Side-chain swaps in a minibinder against a DUF305 protein

The target was a DUF305 domain-containing protein from Hyphomicrobiales.

Target sequence: MTMDHGAMAPAATARTPADKAFAASNEEMMKGMEVKPSGDPDRDFVAMMLPHHRGAVEMAKVELQYGKDPELRKLAADIVKAQAVEIAQMQAWQGKRGK

Starting binder: NVEIDRIRRQMLEAADRMQADQAERQYYANQLRAAREAGDEAGIRRAERELRRVKRRLRRHIRRFSRLQDRLERADERARLFPEEDARRNAALQ

Predicted complex (target, then binder):
């Protein structure tokens, strides 16, 4: 084993603005997905999927802002639109419930 | 590329408006659920009206985002296929 205590590699993380933005979106998504079980899998699915989809939109926005590849920029834009539809569907479901 | 960067900023602004609409929808969805649980008929009707209003506004913001996406795709294609013309267009936008 060759561990170097005096020159531990810096974390290979958030070095650029894009790195920081991806890390922030992931952290917020994971915090929102920490859902306490309600005993109702439909409620839990929506409670977890809403923050997941919002995190996906935030990651897509990072690609739109910092990305260099036109194919990935198109994919990111498509994700923003698709996720907006799915978020709306889940929110509508939440509003219909009378329990 | 100035043109592409401007379109990307406009798309980010449109996405922000869509997200604000989604947050407002969340608020009224929660209010609708609570009104139904309480049997609050006036609250139900109010929440449903607000949800319809947000739905129409979100649709308009999605359409703007889609038009900006079309513009971005054309600008990306121009930059790839016609680099001299693309360079002149971007210089003129400074």
């Amino acid at each position: 084993m060759t561990m170097d205590h005096g020159a531990m590699a810096p974390a290979a993380t958030a070095r650029t603005p894009a790195d920081k933005a991806f890390a922030a979106s992931n952290e917020e998504m994971m915090k929102g997905m920490e859902v306490k079980p309600s005993g109702d899998p439909d409620r839990d699915f929506v409670a977890m999927m809403l923050p997941h989809h919002r995190g996906a939109v935030e990651m897509a926005k990072v690609e739109l802002q910092y990305g260099k590849d036109p194919e990935l920029r198109k994919l990111a834009a498509d994700i923003v639109k698709a996720q907006a539809v799915e978020i709306a569907q889940m929110q509508a479901w939440q509003g219909k419930r009378g329990k | 590329n100035v043109e592409i960067d401007r379109i990307r900023r406009q798309m980010l602004e449109a996405a922000d408006r869509m997200q604000a609409d989604q947050a407002e929808r969340q608020y009224y969805a929660n209010q609708l659920r609570a009104a139904r649980e309480a049997g609050d008929e006036a609250g139900i009707r109010r929440a449903e009206r607000e949800l319809r209003r947000v739905k129409r506004r979100l649709r308009r913001h999605i359409r703007r985002f889609s038009r900006l996406q079309d513009r971005l795709e054309r600008a990306d294609e121009r930059a790839r296929l016609f680099p001299e013309e693309d360079a002149r267009r971007n210089a003129a936008l400074q």

All structures and effects on binding described here were computed predictions, and none was measured.

The verdict on A15V was improved predicted binding. In the binder's first helix, A15 had rested against the target's K61. Valine kept that contact and also reached the target's V80, although binder Q19 stopped leaning on K61. Lysine has a long hydrocarbon stem below its charge, so K61 and V80 probably offered a nonpolar patch that valine filled better than alanine. This mutant became the running best.

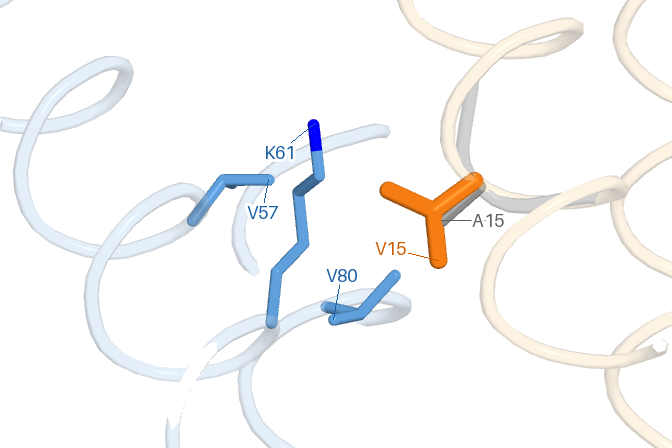
A15V is shown with target V57, K61 and V80, with the old side chain gray, the new one orange and target residues blue. The close-ups each come from a single predicted structure, whose polar contacts are dashed; some don't hold up in repeat predictions, and the text doesn't count them.

Next, A29T was examined. Predicted binding was enhanced by it. Further along the first helix, A29 had only grazed the target's Q91 and G95, whereas threonine sat against the target's Q94. Binder Q26 lost its close fit against Q91, but the slightly larger side chain at 29 apparently closed a gap worth more. The swap was carried forward.

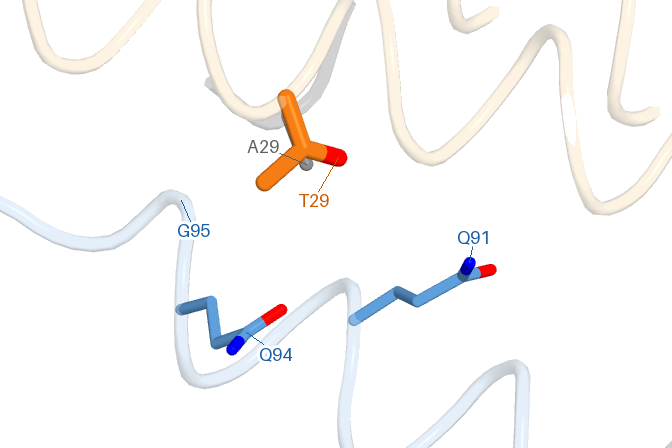
A29T is shown with target Q91, Q94 and G95.

The mutant R8S/L12V/A23D was flagged as up in predicted affinity. All these swaps lay in the first helix. R8 had hydrogen-bonded to the target backbone at L64, Q65 and G67, but had also held its positive charge near the target's R73. Serine gave up both the bonds and the likely repulsion. V12 kept leucine's contact with target Q65 but lost K61, and D23 formed a salt bridge with target R54 where alanine had made no lasting contact. Binder M11, Q19 and Q26 also settled against target L64, R54 and Q91, respectively. Better charge matching was a plausible cause, though no swap could be credited alone. The whole set joined the running best.

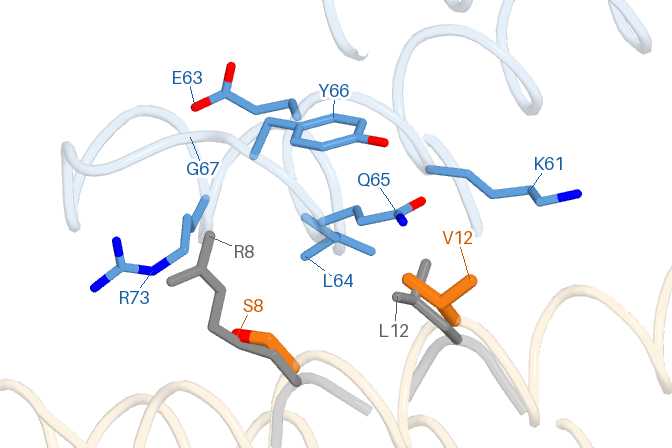
R8S and L12V are shown with target K61, E63, L64, Q65, Y66, G67 and R73.

The verdict on V15Y was greatly reduced predicted binding. Tyrosine kept valine's contacts with target K61 and V80, extended to V57 and E58, and hydrogen-bonded to E58. However, binder Q19 lost its hydrogen bond to K61. The ring probably crowded a space suited to a small side chain, so touching more of the target did not mean fitting it better. V15 stayed.

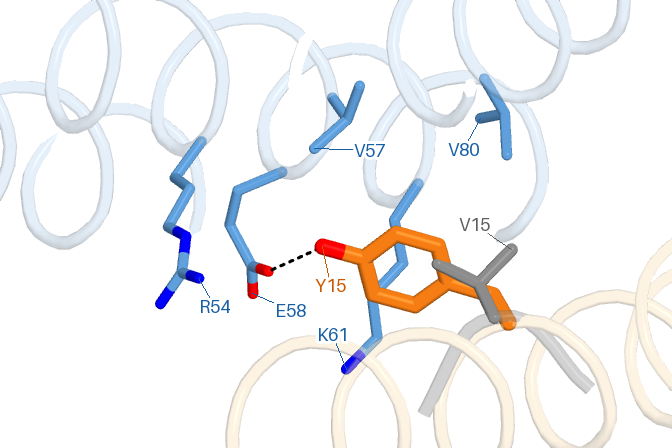
V15Y is shown with target R54, V57, E58, K61 and V80.

Then D76E was examined. Predicted binding was essentially unaffected by it. In the second helix, D76 lay against the target's P70 and formed a salt bridge with its R73, and glutamate did both as well. Binder S8 gained a hydrogen bond to that arginine, while binder E73 slipped off target K74. The site seemed to tolerate a longer acid, but the running best kept D76.

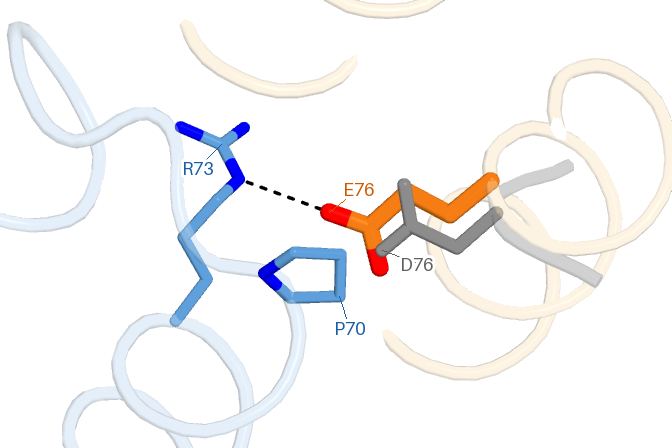
D76E is shown with target P70 and R73.

The mutant E37K came out flat in predicted affinity. Binder E37, late in the first helix, had only brushed R97, G98 and K99 in the target's tail, and lysine only brushed G98. Reversing a charge beside a basic tail might have mattered, but neither side chain engaged it firmly. The swap was not kept.

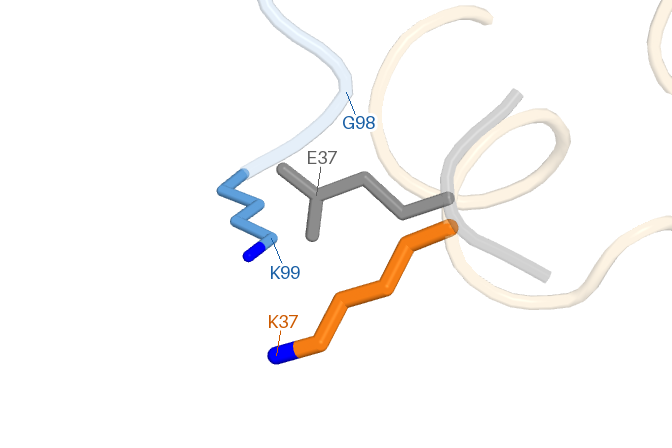
E37K is shown with target G98 and K99.

The verdict on R25Y/L32E/E37H was much the same predicted binding. In the first helix, R25 had touched target A88 and hydrogen-bonded to Q91, while tyrosine simply rested on Q91. E32 moved closer to target G95 than leucine had, and H37 made no lasting contact. Binder R33 and R36 picked up contacts with target Q94 and K96. Either these changes mattered little or they offset one another, and none was carried forward.

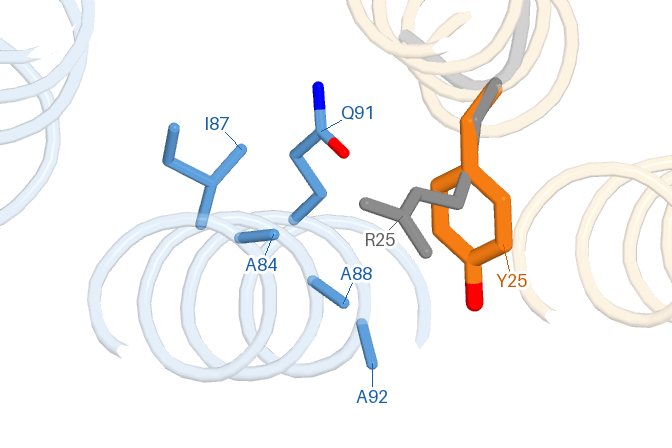
R25Y is shown with target A84, I87, A88, Q91 and A92.

With V15E, predicted binding to the target was diminished. Glutamate kept valine's contacts, added target V57 and formed a salt bridge with K61, but it also placed a negative charge near the target's E58. Binder Q19 gained a hydrogen bond to R54 and, as with tyrosine at 15, lost the one to K61. Both replacements thus seemed to disturb a neighbor that valine left in place, with repulsion a likely added cost here. V15 was retained.

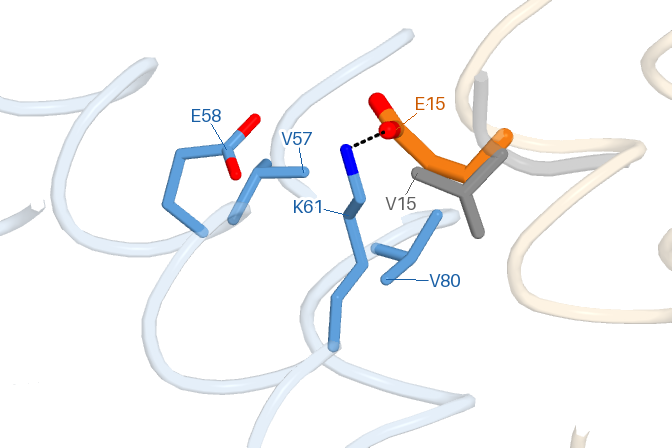
V15E is shown with target V57, E58, K61 and V80.

The mutant M11Y/Q19Y/L72D was flagged as far down in predicted affinity. The binder adopted a different pose. Its residue 11 moved from target L64 to K81, and residue 72, in the second helix, traded contact with target R73 for a salt bridge to K81. Q19 had hydrogen-bonded to target E58 and K61, whereas tyrosine lay against L50, R54 and I87 and bonded to the backbone of L50 and R54. The original fit had apparently been disrupted, but no single swap could be blamed. All were dropped.

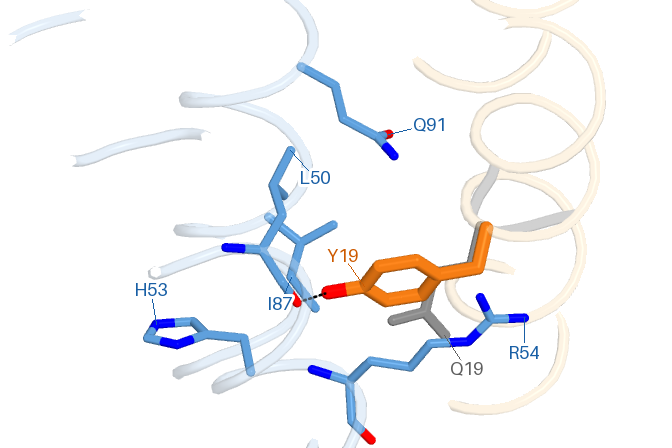
Q19Y is shown with target L50, H53, R54, I87 and Q91, with the old binder laid onto the new pose.

The verdict on F65L was reduced predicted binding. From the binder's second helix, F65 had spanned target L64, A77, V80 and K81, while leucine reached only V80. A new hydrogen bond from binder S66 to K81 did not make up the difference. This broad, largely nonpolar patch seemed to need the reach of the ring, and F65 stayed.

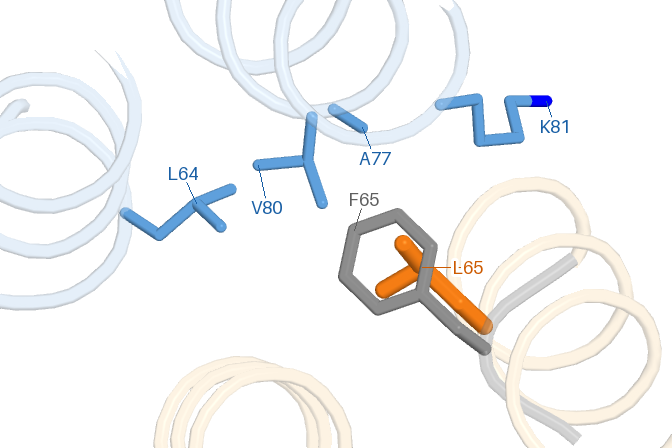
F65L is shown with target L64, A77, V80 and K81.

When L32F was examined, predicted binding was about unchanged. Leucine had just skimmed the target's G95, and phenylalanine lay against it. Glycine has no side chain to interlock with, so the extra bulk probably bought little at this edge of the interface. The running best kept L32.

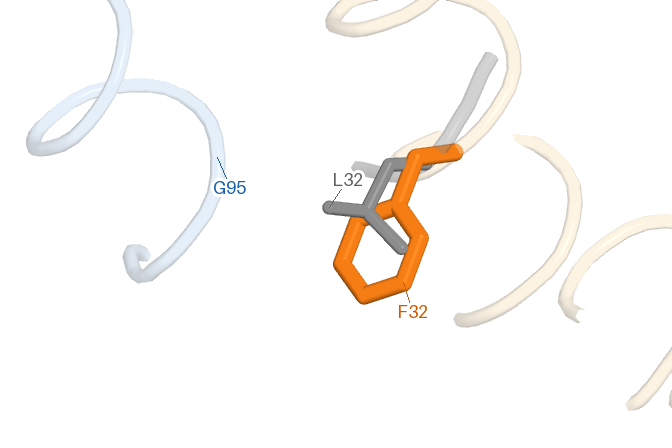
L32F is shown with target G95.

The mutant D76N came out far down in predicted affinity. The complex could no longer be placed with confidence, so there were no new contacts to interpret. Asparagine is nearly aspartate's shape but lacks the charge needed for a salt bridge with target R73. Since glutamate had been tolerated, the negative charge appeared to be what mattered. D76 remained.

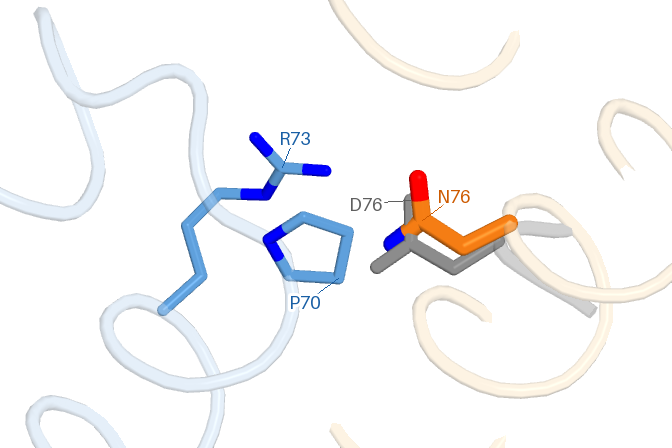
D76N is shown with target P70 and R73, with the mutant laid onto the earlier design's pose.

The verdict on L72V was greatly reduced predicted binding. Binder L72 had lain against the target's R73, which the shorter valine scarcely reached. Binder S8 gained a hydrogen bond to R73 and binder E37 a salt bridge to target R97, without rescuing the mutant. Leucine may have steadied the arginine's stem, and valine is also less suited to helices, but the contacts alone did not explain so large a fall. L72 was kept.

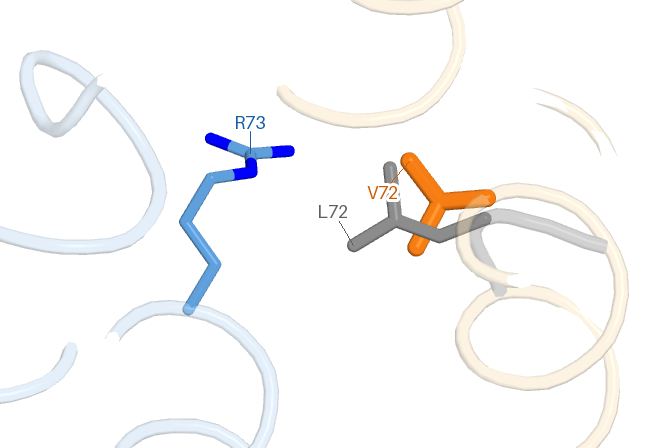
L72V is shown with target R73.

Next came Q19D/R36D/Q69W. Predicted binding was sharply diminished by it. D19 lost glutamine's hydrogen bonds to target E58 and K61 and set a like charge near E58. D36 formed a salt bridge with target R97 and bonded to the backbone of G98, where arginine had bonded to G95. In the second helix, W69 lay across target R73, K74 and A77 but lacked glutamine's hydrogen bonds to D78 and K81. Binder L72 also lost R73, and binder R25 and Q26 loosened their hold on Q91. Lost polar contacts probably outweighed the gains at the tail, though the swaps could not be separated. None was kept.

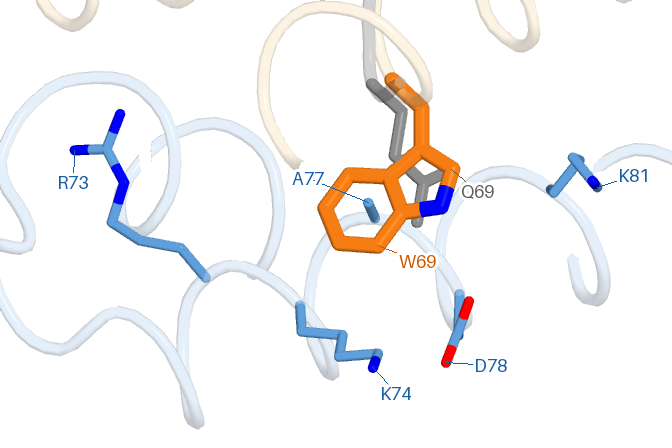
Q69W is shown with target R73, K74, A77, D78 and K81.

The mutant Q26N was flagged as down in predicted affinity. Binder Q26 had hydrogen-bonded to target Q91 and Q94, but asparagine, the same amide on a shorter stem, hardly reached Q91. Nearby, binder Q22 lost its backbone hydrogen bond to Q91, T29 left Q94, and R36 lost its bond to G95. Glutamine's length seemed to secure this whole stretch, and Q26 stayed.

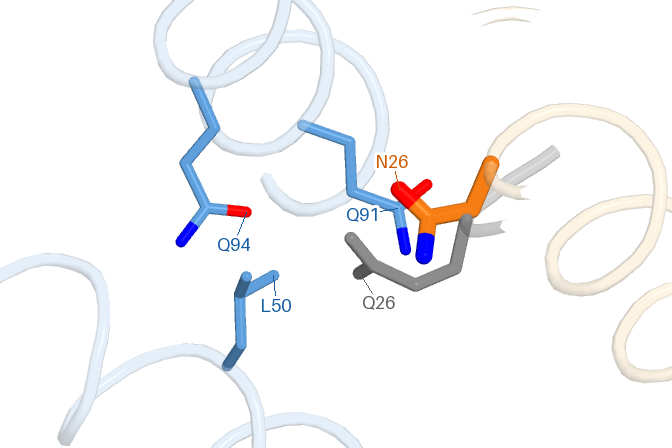
Q26N is shown with target L50, Q91 and Q94.

The verdict on E37H alone was essentially unchanged predicted binding. Glutamate's faint contact with the target's tail gave way to no persistent contact at all. Together with the lysine result, this suggested that binder position 37 contributed little. The swap was not adopted.

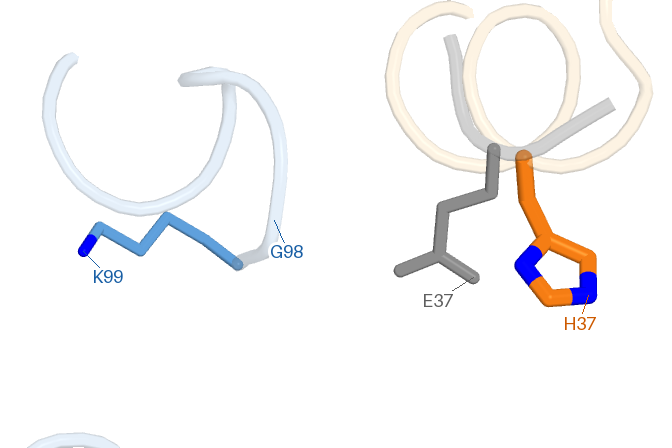
E37H is shown with target G98 and K99.

Then I4Y/D23L/D76I was examined. Predicted binding was greatly diminished by it, and no reliable pose emerged. Binder I4, early in the first helix, had only grazed target R73, but the other swaps removed the acids paired with target R54 and R73. Losing the charge at 76 might have been enough, given D76N, although this mutant could not establish that. All were dropped.

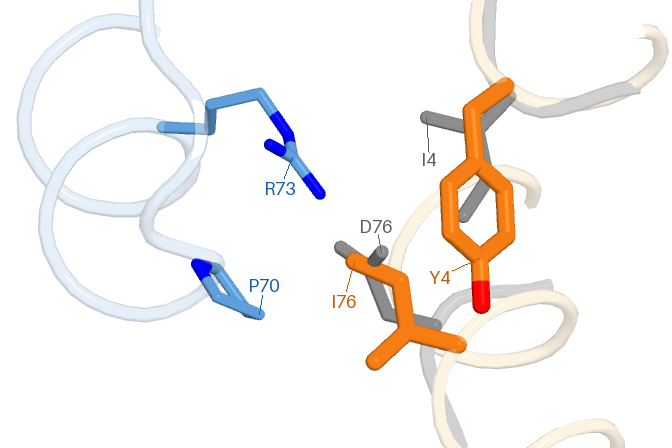
D76I and I4Y are shown with target P70 and R73, with the mutant laid onto the earlier design's pose.

The mutant M11V/V15E/Q19D came out far down in predicted affinity. The binder took a different pose, in which V11 and D19 had no lasting target contact and E15 paired with target K81, away from valine's place at K61 and V80. V15E had already been unfavorable alone, and adding another acid where the binder had faced target E58 may have compounded the problem. The running best was unchanged.

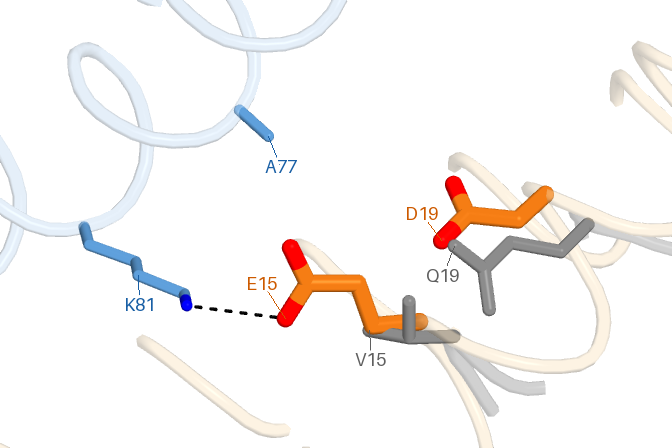
V15E and Q19D are shown with target A77 and K81, with the old binder laid onto the new pose.

The best design overall was therefore R8S/L12V/A15V/A23D/A29T. Its predicted binding was far better than that of the starting binder, and its interface was modelled with confidence.

Final binder: NVEIDRISRQMVEAVDRMQADQDERQYYTNQLRAAREAGDEAGIRRAERELRRVKRRLRRHIRRFSRLQDRLERADERARLFPEEDARRNAALQ

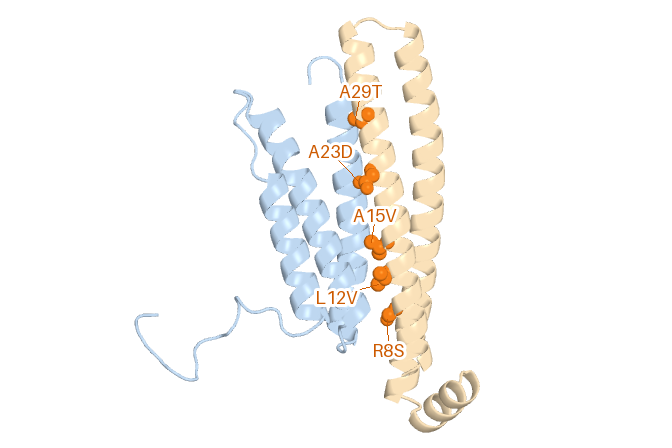
The whole final complex is shown with the target pale blue, the binder pale orange and the side chains that differ from the start as orange spheres.

Against this target, the predictions favored an acid at binder position 76 and leucine at 72, both engaging target R73. They favored a broad aromatic side chain at binder 65 over target L64, A77, V80 and K81, and a compact nonpolar one at 15 against K61 and V80. Further along, they favored glutamine at binder 26 to reach target Q91 and Q94, with threonine at 29. Binder S8, V12 and D23, the last paired with target R54, were favored as a set. The hydrogen-bonding glutamines at binder 19 and 69 also looked worth keeping, although they were changed only alongside other swaps.

The predictions disfavored bulk at binder 15, acids facing target E58, shorter side chains at binder 26, 65 and 72, and loss of the charge at 76. Swaps at binder 32 and 37, near the target's tail, made little predicted difference.